# Exploring a nanobody against a bleomycin resistance protein

The target is the bleomycin resistance protein from Streptomyces.

Target sequence: MTPDFHRTVPVFRIFDVAKAHEFYLDYLGCTVDWEHRFEPGMPLYTQVSRGDLVLHLSEHHGDATPGSAVYTELSGVRALHAELAGKNYPYLRPGLEQDEIGTSFTLTDPFGNRLRFNEPGAAAQPSDGAPATGTCG

Starting nanobody, numbered sequentially along the chain: QVQLQESGGGLVQPGGSLRLSCAASGDVFSIVIMGWYRQSPGKQRELVATILPFGTTDHVYSVKGRFTISRENAKNAWYLQMNSLKPEDTGVYYCHALTSGGEESWGQGTQVTVSS

Structure prediction before any mutation:
Amino acid sequence: MTPDFHRTVPVFRIFDVAKAHEFYLDYLGCTVDWEHRFEPGMPLYTQVSRGDLVLHLSEHHGDATPGSAVYTELSGVRALHAELAGKNYPYLRPGLEQDEIGTSFTLTDPFGNRLRFNEPGAAAQPSDGAPATGTCG
Amino acid sequence: QVQLQESGGGLVQPGGSLRLSCAASGDVFSIVIMGWYRQSPGKQRELVATILPFGTTDHVYSVKGRFTISRENAKNAWYLQMNSLKPEDTGVYYCHALTSGGEESWGQGTQVTVSS
């Protein structure tokens, strides 16, 4: 039987639901798809999404290592970056990077998890963004 | 949609064992959280055990060390092994699935009776 992959969903370790909502919902613009707790007050496991970006966030010790990372390709990375720059989230000012791979930026959530967003080739300005040639965004 | 069917309930003496099975059909690839609930007469349905996507499990305190939830993804099934059964474990046991879209599915329930 040939394997048939259906979906891959990153799981991030979180430690504070209110701070996770501030980052993933209020800042990054995700919505909560569903939440699960064993009982009221017990650790949360939740799915959040924005378009095809789908993440699980877990307060459970064994589900994920703190400080995990995902790499995500998208169309419209400059538009996303501009949207985030227009929000009043006091802990982040991510910079755009441009190189031969594409245009990208990285977010770090309150728990040390990182999301790197990259738009391949289509928005790249290699003479402006290459690490070896002097960079400005 | 997901459909769930339990089996394995029955009458057992105190100290005995039962193994409940839950078979899932339909949109089984959408299932993200699997579990077992139970309901005693006149009481609220309570969560007994759950499996999270990476296999982390939890069990209600009164059954820890006696009950074990497990899954067999190749058969789209999960199980509740119930050992050292007590009269207070008597009730209707329901399997439960939460899907990636947020829908919950329930089985029809299987009766477990610990005699005395």

None of these binders has been made or assayed; all structures and binding effects are predictions.

## Leu52→Pro

What happens when proline replaces Leu52 in the binder's CDR2 loop? The variant is expected to be a weaker binder than the starting design, which remains the reference, the best design so far. Leucine rests against the target's Tyr45 and His60, whereas the proline variant cannot be placed reliably. Proline's shorter reach or constrained backbone may be responsible.

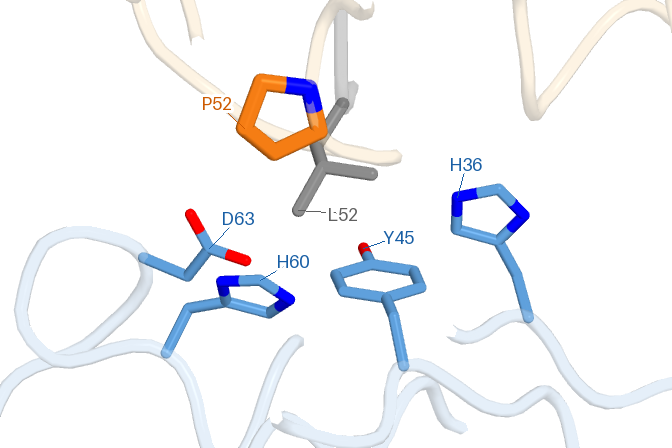
Leu52→Pro overlaid on the earlier pose, with the old side chain gray, the new one orange and target residues His36, Tyr45, His60 and Asp63 blue. Dashes in these pictures mark polar contacts in a single prediction; the text goes by what most predictions agree on, which may be fewer bonds.

## Thr56→His

How does histidine fare in place of Thr56, also in CDR2? The predicted effect is positive, and this variant becomes the reference. Threonine hydrogen-bonds to the target's Asp63, while histidine lies against the target's His60. Its ring plausibly offers a broader packing surface while keeping the position polar.

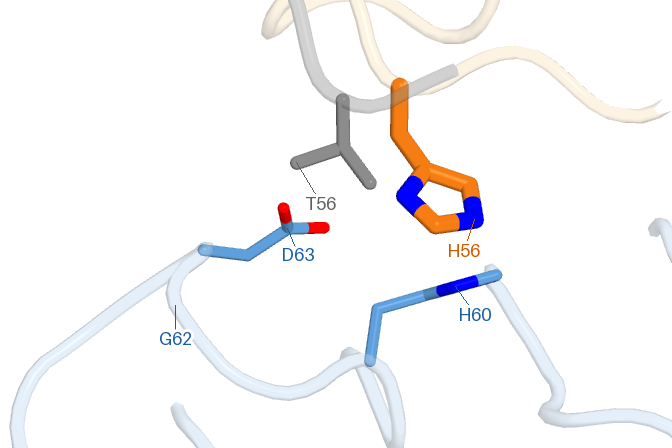
Thr56→His beside the target's His60, Gly62 and Asp63.

## Ile33→Gly and Gly101→Arg

What if the binder takes glycine at 33 in CDR1 and arginine at 101 in CDR3? The pair is predicted to impair binding severely and is dropped. In the reference, Ile33 meets the target's His36, and Gly101 grazes the target's Trp34. The variant has no dependable pose, so lost packing cannot be distinguished from added bulk and charge as the cause.

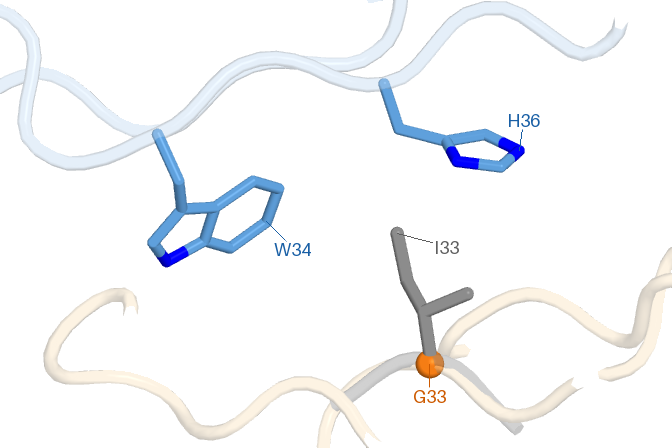
Ile33→Gly superimposed on the earlier pose, near the target's Trp34 and His36.

## Leu52→Ala

What does alanine do at binder position 52? This variant is expected to be a much weaker binder, so leucine stays. In the current reference, leucine spans the target's His36, Tyr45 and His60, but alanine reaches only His60.

The binder also shifts, making new contacts with the target's Phe38 and Glu39 while giving up others with His6, Trp34 and His36. Leucine's bulk therefore seems to help seat the whole nanobody.

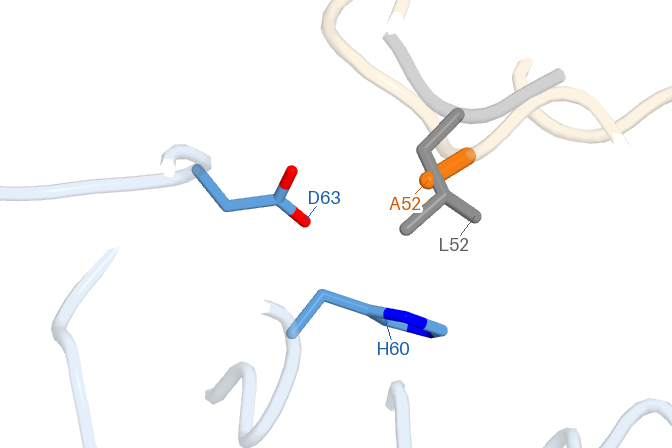
Leu52→Ala by the target's His60 and Asp63, with the old binder overlaid on the new pose.

## Pro53→Val

How does CDR2 respond to valine in place of Pro53? The predicted effect is strongly negative, and proline is retained. Its ring sits against the target's Tyr45, while valine leaves the binding arrangement uncertain. Proline often pairs well with aromatic rings, and here it may also hold the loop in shape.

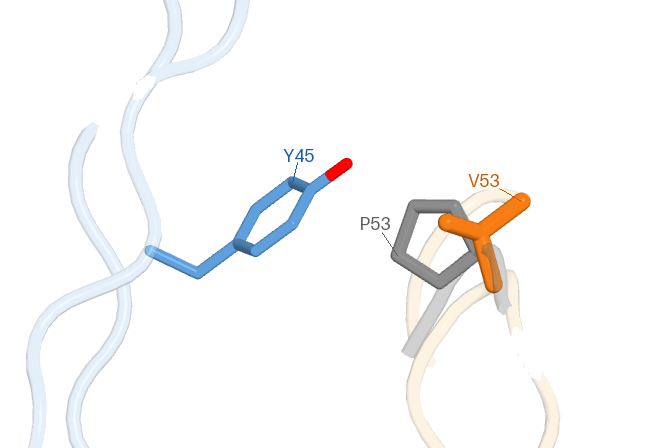
Pro53→Val next to the target's Tyr45.

## His56→Leu

What follows when the binder's His56 becomes leucine? The replacement is predicted to impair binding greatly and is discarded. Histidine leans on the target's His60, but no convincing complex emerges with leucine. A purely hydrophobic side chain may be poorly suited to the polar surface around the target's His60 and Asp63.

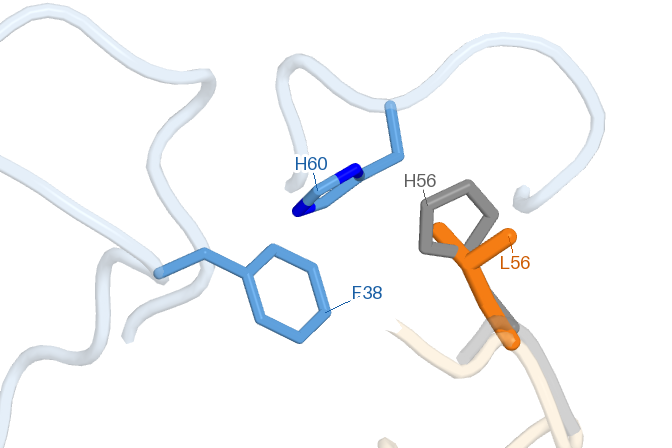
His56→Leu with the target's Phe38 and His60.

## Asp58→Glu and Ser100→Thr

What comes of adding a carbon to both Asp58 in CDR2 and Ser100 in CDR3? The variant is expected to be a stronger binder, and both replacements enter the reference.

The longer Glu58 keeps aspartate's contact with the target's Phe38 and also reaches Met42. Thr100 preserves the backbone hydrogen bonds to the target's Trp34 and Gln47, adding a side-chain hydrogen bond to Gln47 and packing against Arg7. Either replacement could explain the gain, and this variant does not separate them.

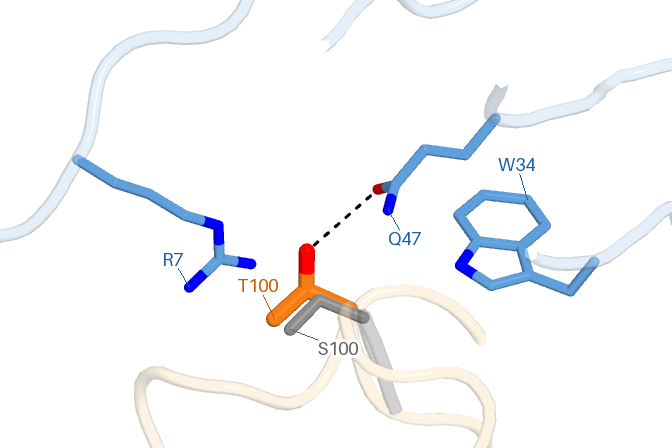
Ser100→Thr among the target's Arg7, Trp34 and Gln47.

## Phe29→Tyr

What does a hydroxyl on the ring of CDR1's Phe29 do? The predicted effect is neutral, and the reference keeps phenylalanine. Both rings contact the target's His6, and both residues form a backbone hydrogen bond to the target's Arg7. The hydroxyl appears to find no partner.

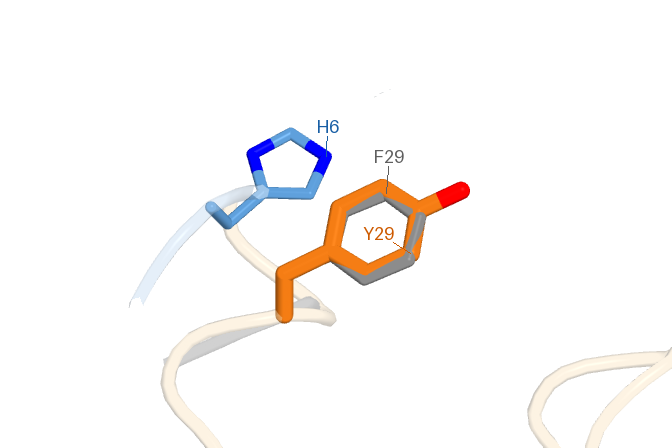
Phe29→Tyr beside the target's His6.

## Leu52→Ile and Gly102→Asn

How does the binder fare with isoleucine at 52 and asparagine at 102 in CDR3? It is expected to be a far weaker binder, and neither replacement is kept. In the reference, Leu52 fits against the target's His36, Tyr45 and His60, while Gly102 only brushes the target's Asp33 and Trp34. The variant finds no clear placement. Isoleucine's branching near the backbone may fit poorly, or CDR3 may need glycine's flexibility.

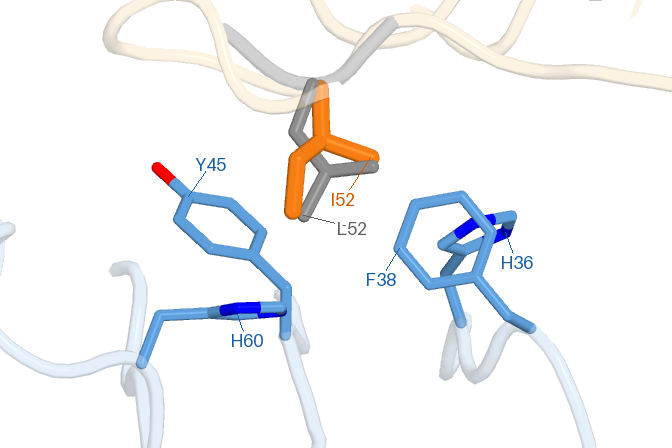
Leu52→Ile amid the target's His36, Phe38, Tyr45 and His60.

## Leu98→Tyr

What happens with an aromatic ring at CDR3 position 98? Predicted binding is about the same, so leucine remains. Tyrosine keeps leucine's contact with the target's Trp34 and adds His36.

Elsewhere, the binder's Val32 and Ile33 gain contact with the target's His56 and Trp34, respectively. The binder's Thr100 gains a hydrogen bond to target Arg7 but loses bonds to Trp34 and Gln47, and the binder's Phe29 loses its backbone bond to Arg7. The gains and losses seem to cancel.

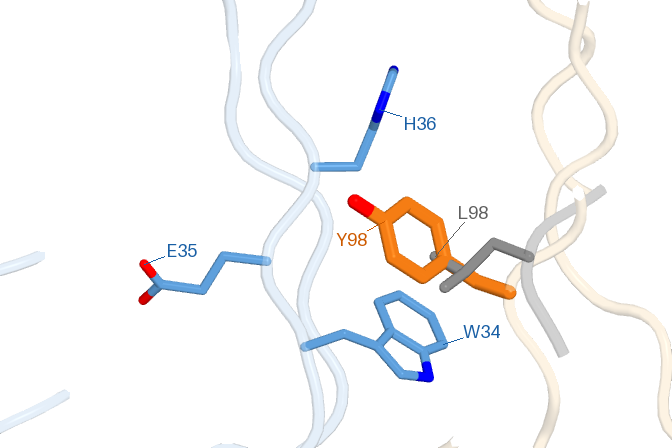
Leu98→Tyr alongside the target's Trp34, Glu35 and His36.

## Phe54→Met

What if methionine replaces Phe54 in CDR2? This is predicted to improve binding, and the variant becomes the reference. Both side chains touch the target's Val11 and Asp63, while the binder's Ile33 gains contact with the target's Trp34. A flexible chain may settle here more easily than a rigid ring, though the unchanged partners at 54 offer no direct explanation.

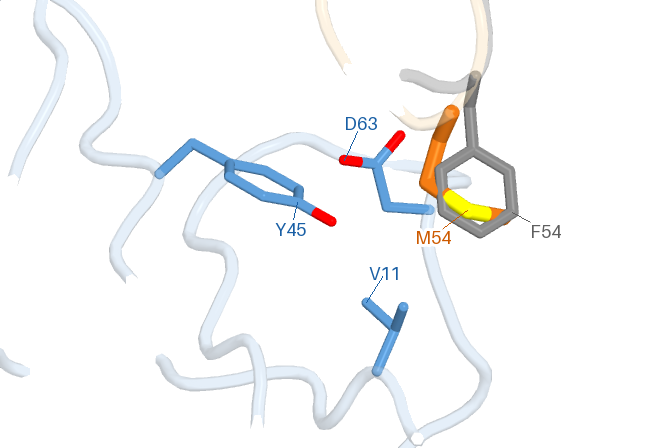
Phe54→Met with the target's Val11, Tyr45 and Asp63.

## Phe29→Tyr with Met54 in place

How does tyrosine at binder position 29 behave in this new setting? Binding is predicted to be essentially unchanged, and the reference stands. Either ring lies against the target's His6. The binder's Glu58 loses touch with the target's Met42, apparently at little cost.

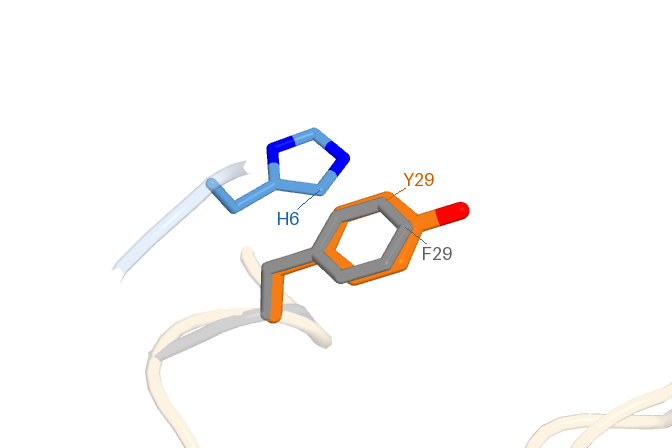
Phe29→Tyr near the target's His6.

## Phe29→Tyr and Met34→Val

And if that tyrosine is combined with valine at 34, also in CDR1? The predicted effect is again neutral, and neither is carried forward. Tyr29 keeps the contact with the target's His6 and adds a backbone hydrogen bond to Arg7, while the binder's Leu52 regains the target's Tyr45. Neither methionine nor valine at 34 engages the target consistently. Extra contacts need not mean stronger predicted binding.

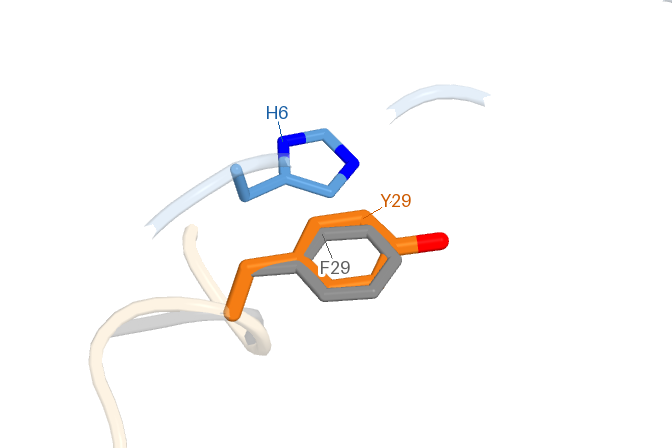
Phe29→Tyr shown with the target's His6.

## Thr100→Leu

What does leucine do at CDR3 position 100? It is predicted to impair binding, so threonine stays. The backbone hydrogen bonds to the target's Trp34 and Gln47 survive, as does contact with Arg7, but the side-chain bond to Gln47 gives way to simple packing. The binder's Glu58 also loses the target's Met42. Leucine may be too large or too nonpolar for this site.

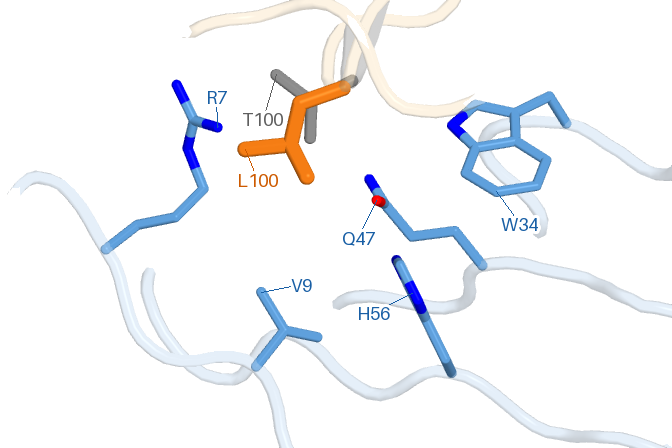
Thr100→Leu among the target's Arg7, Val9, Trp34, Gln47 and His56.

## Thr100→Ser

What about returning binder position 100 to serine? The variant is expected to bind about equally well, and the reference keeps threonine. Serine retains the backbone bonds to the target's Trp34 and Gln47, without the Arg7 packing or the side-chain bond to Gln47.

Those extras thus look dispensable, which points to size or hydrophobicity as leucine's problem. It also hints that Glu58 supplies much of the earlier paired gain, although the reference has since acquired Met54.

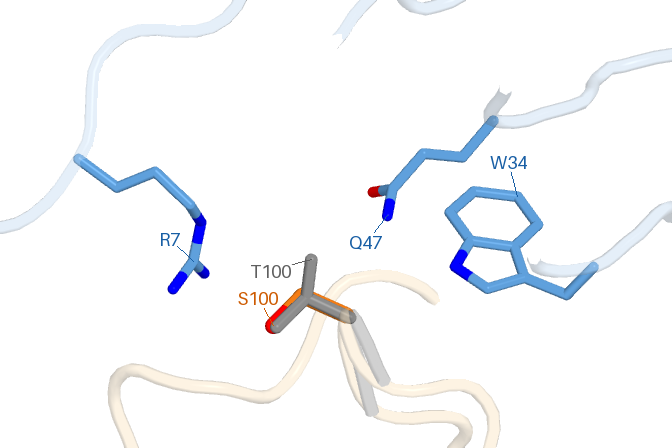
Thr100→Ser by the target's Arg7, Trp34 and Gln47.

## Ile33→Gln

How does glutamine compare with isoleucine at CDR1 position 33? The predicted effect is sharply negative, and isoleucine is kept. Isoleucine contacts both Trp34 and His36 of the target, whereas glutamine touches and hydrogen-bonds to His36 alone.

The binder's Glu58 and Thr100 also lose the target's Met42 and Arg7, respectively. New contacts from binder Met54 to target Tyr45 and from binder His56 to target Asp63 do not compensate. The aromatic patch facing position 33 seems to prefer hydrophobic bulk.

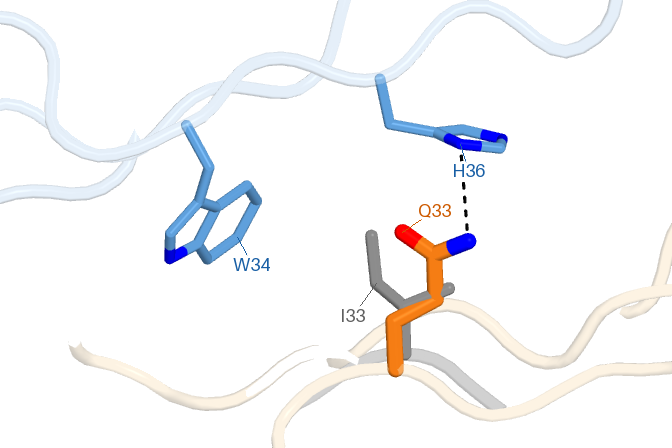
Ile33→Gln next to the target's Trp34 and His36.

## Pro53→Met and Thr99→Ile

What results from methionine at 53 in CDR2 with isoleucine at 99 in CDR3? The variant is expected to be a much weaker binder and is set aside. Proline touches the target's Tyr45 and His56, but methionine keeps only the latter. Either residue at 99 merely skims the target's Trp34.

The binder's Leu52 and Met54 pick up target Tyr45, and its His56 bonds to target Asp63, but Met54 loses target Val11 and Thr100 loses target Arg7. Given valine's earlier result, losing proline is the likelier cause, though it is not isolated here.

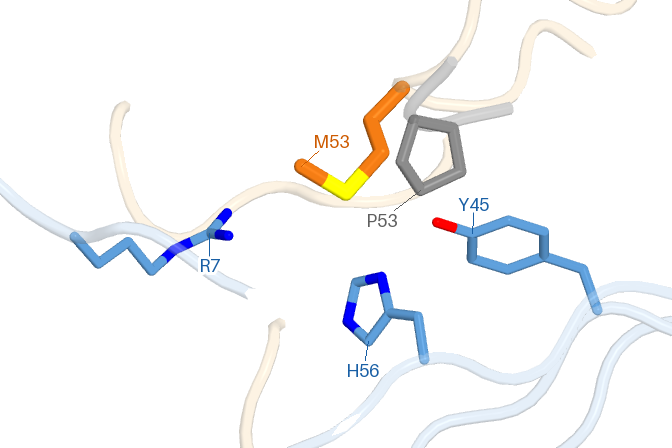
Pro53→Met with the target's Arg7, Tyr45 and His56.

## Glu58→Met and Thr100→Leu

What if the binder carries methionine at 58 together with leucine at 100? The predicted effect is negative, and the reference is unchanged. Met58 keeps the target's Phe38 but exchanges Met42 for His60. Leu100 again retains the backbone bonds while trading the side-chain bond to the target's Gln47 for packing, and the binder's His56 gains a hydrogen bond to target Asp63. Since Leu100 is unfavorable alone, methionine's own effect is unclear.

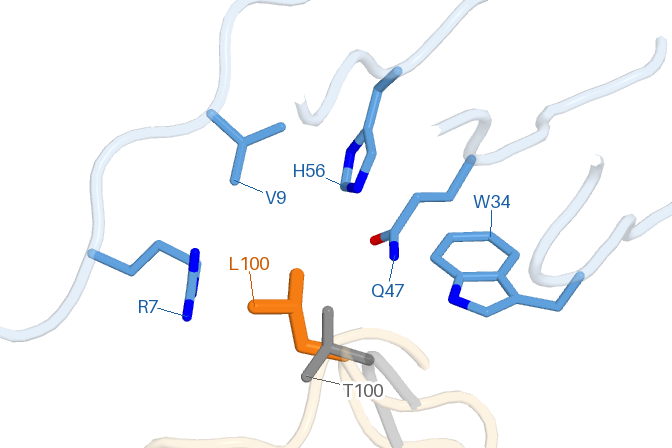
Thr100→Leu near the target's Arg7, Val9, Trp34, Gln47 and His56.

## The resulting design and what the target favors

The best design overall carries Phe54→Met, Thr56→His, Asp58→Glu and Ser100→Thr. It is expected to be a much stronger binder than the starting nanobody, and its interface is modelled with confidence.

Final sequence: QVQLQESGGGLVQPGGSLRLSCAASGDVFSIVIMGWYRQSPGKQRELVATILPMGHTEHVYSVKGRFTISRENAKNAWYLQMNSLKPEDTGVYYCHALTTGGEESWGQGTQVTVSS

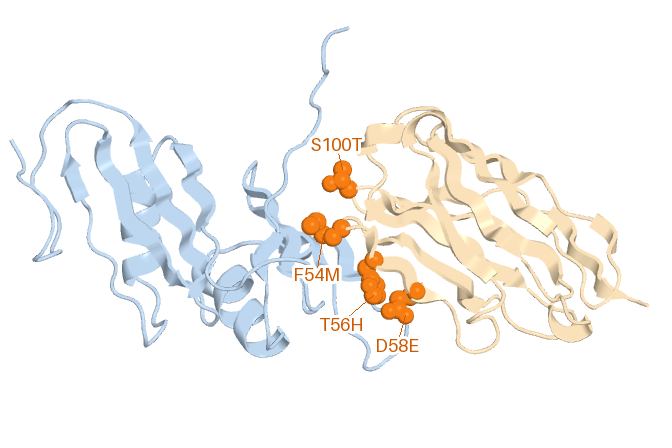
The whole final complex, with the target pale blue, the binder pale orange and side chains that differ from the start as orange spheres.

The predictions favor a closely fitted CDR2. That means leucine at 52 against the target's His36 and His60, proline at 53 against its Tyr45 and His56, flexible methionine at 54 by its Val11 and Asp63, and a polar histidine ring at 56 against its His60. Glutamate probably helps at 58, where it joins the binder's Leu47, Thr50 and Val60 around the target's Phe38.

In the other loops, they favor hydrophobic isoleucine at 33 across the target's Trp34 and His36, and a small polar serine or threonine at 100, with backbone hydrogen bonds to the target's Trp34 and Gln47. Binder positions 29 and 98 accept tyrosine without predicted benefit.

The predictions argue against shrinking the binder's Leu52, giving up Pro53, making position 33 polar, or putting leucine at 56 or 100.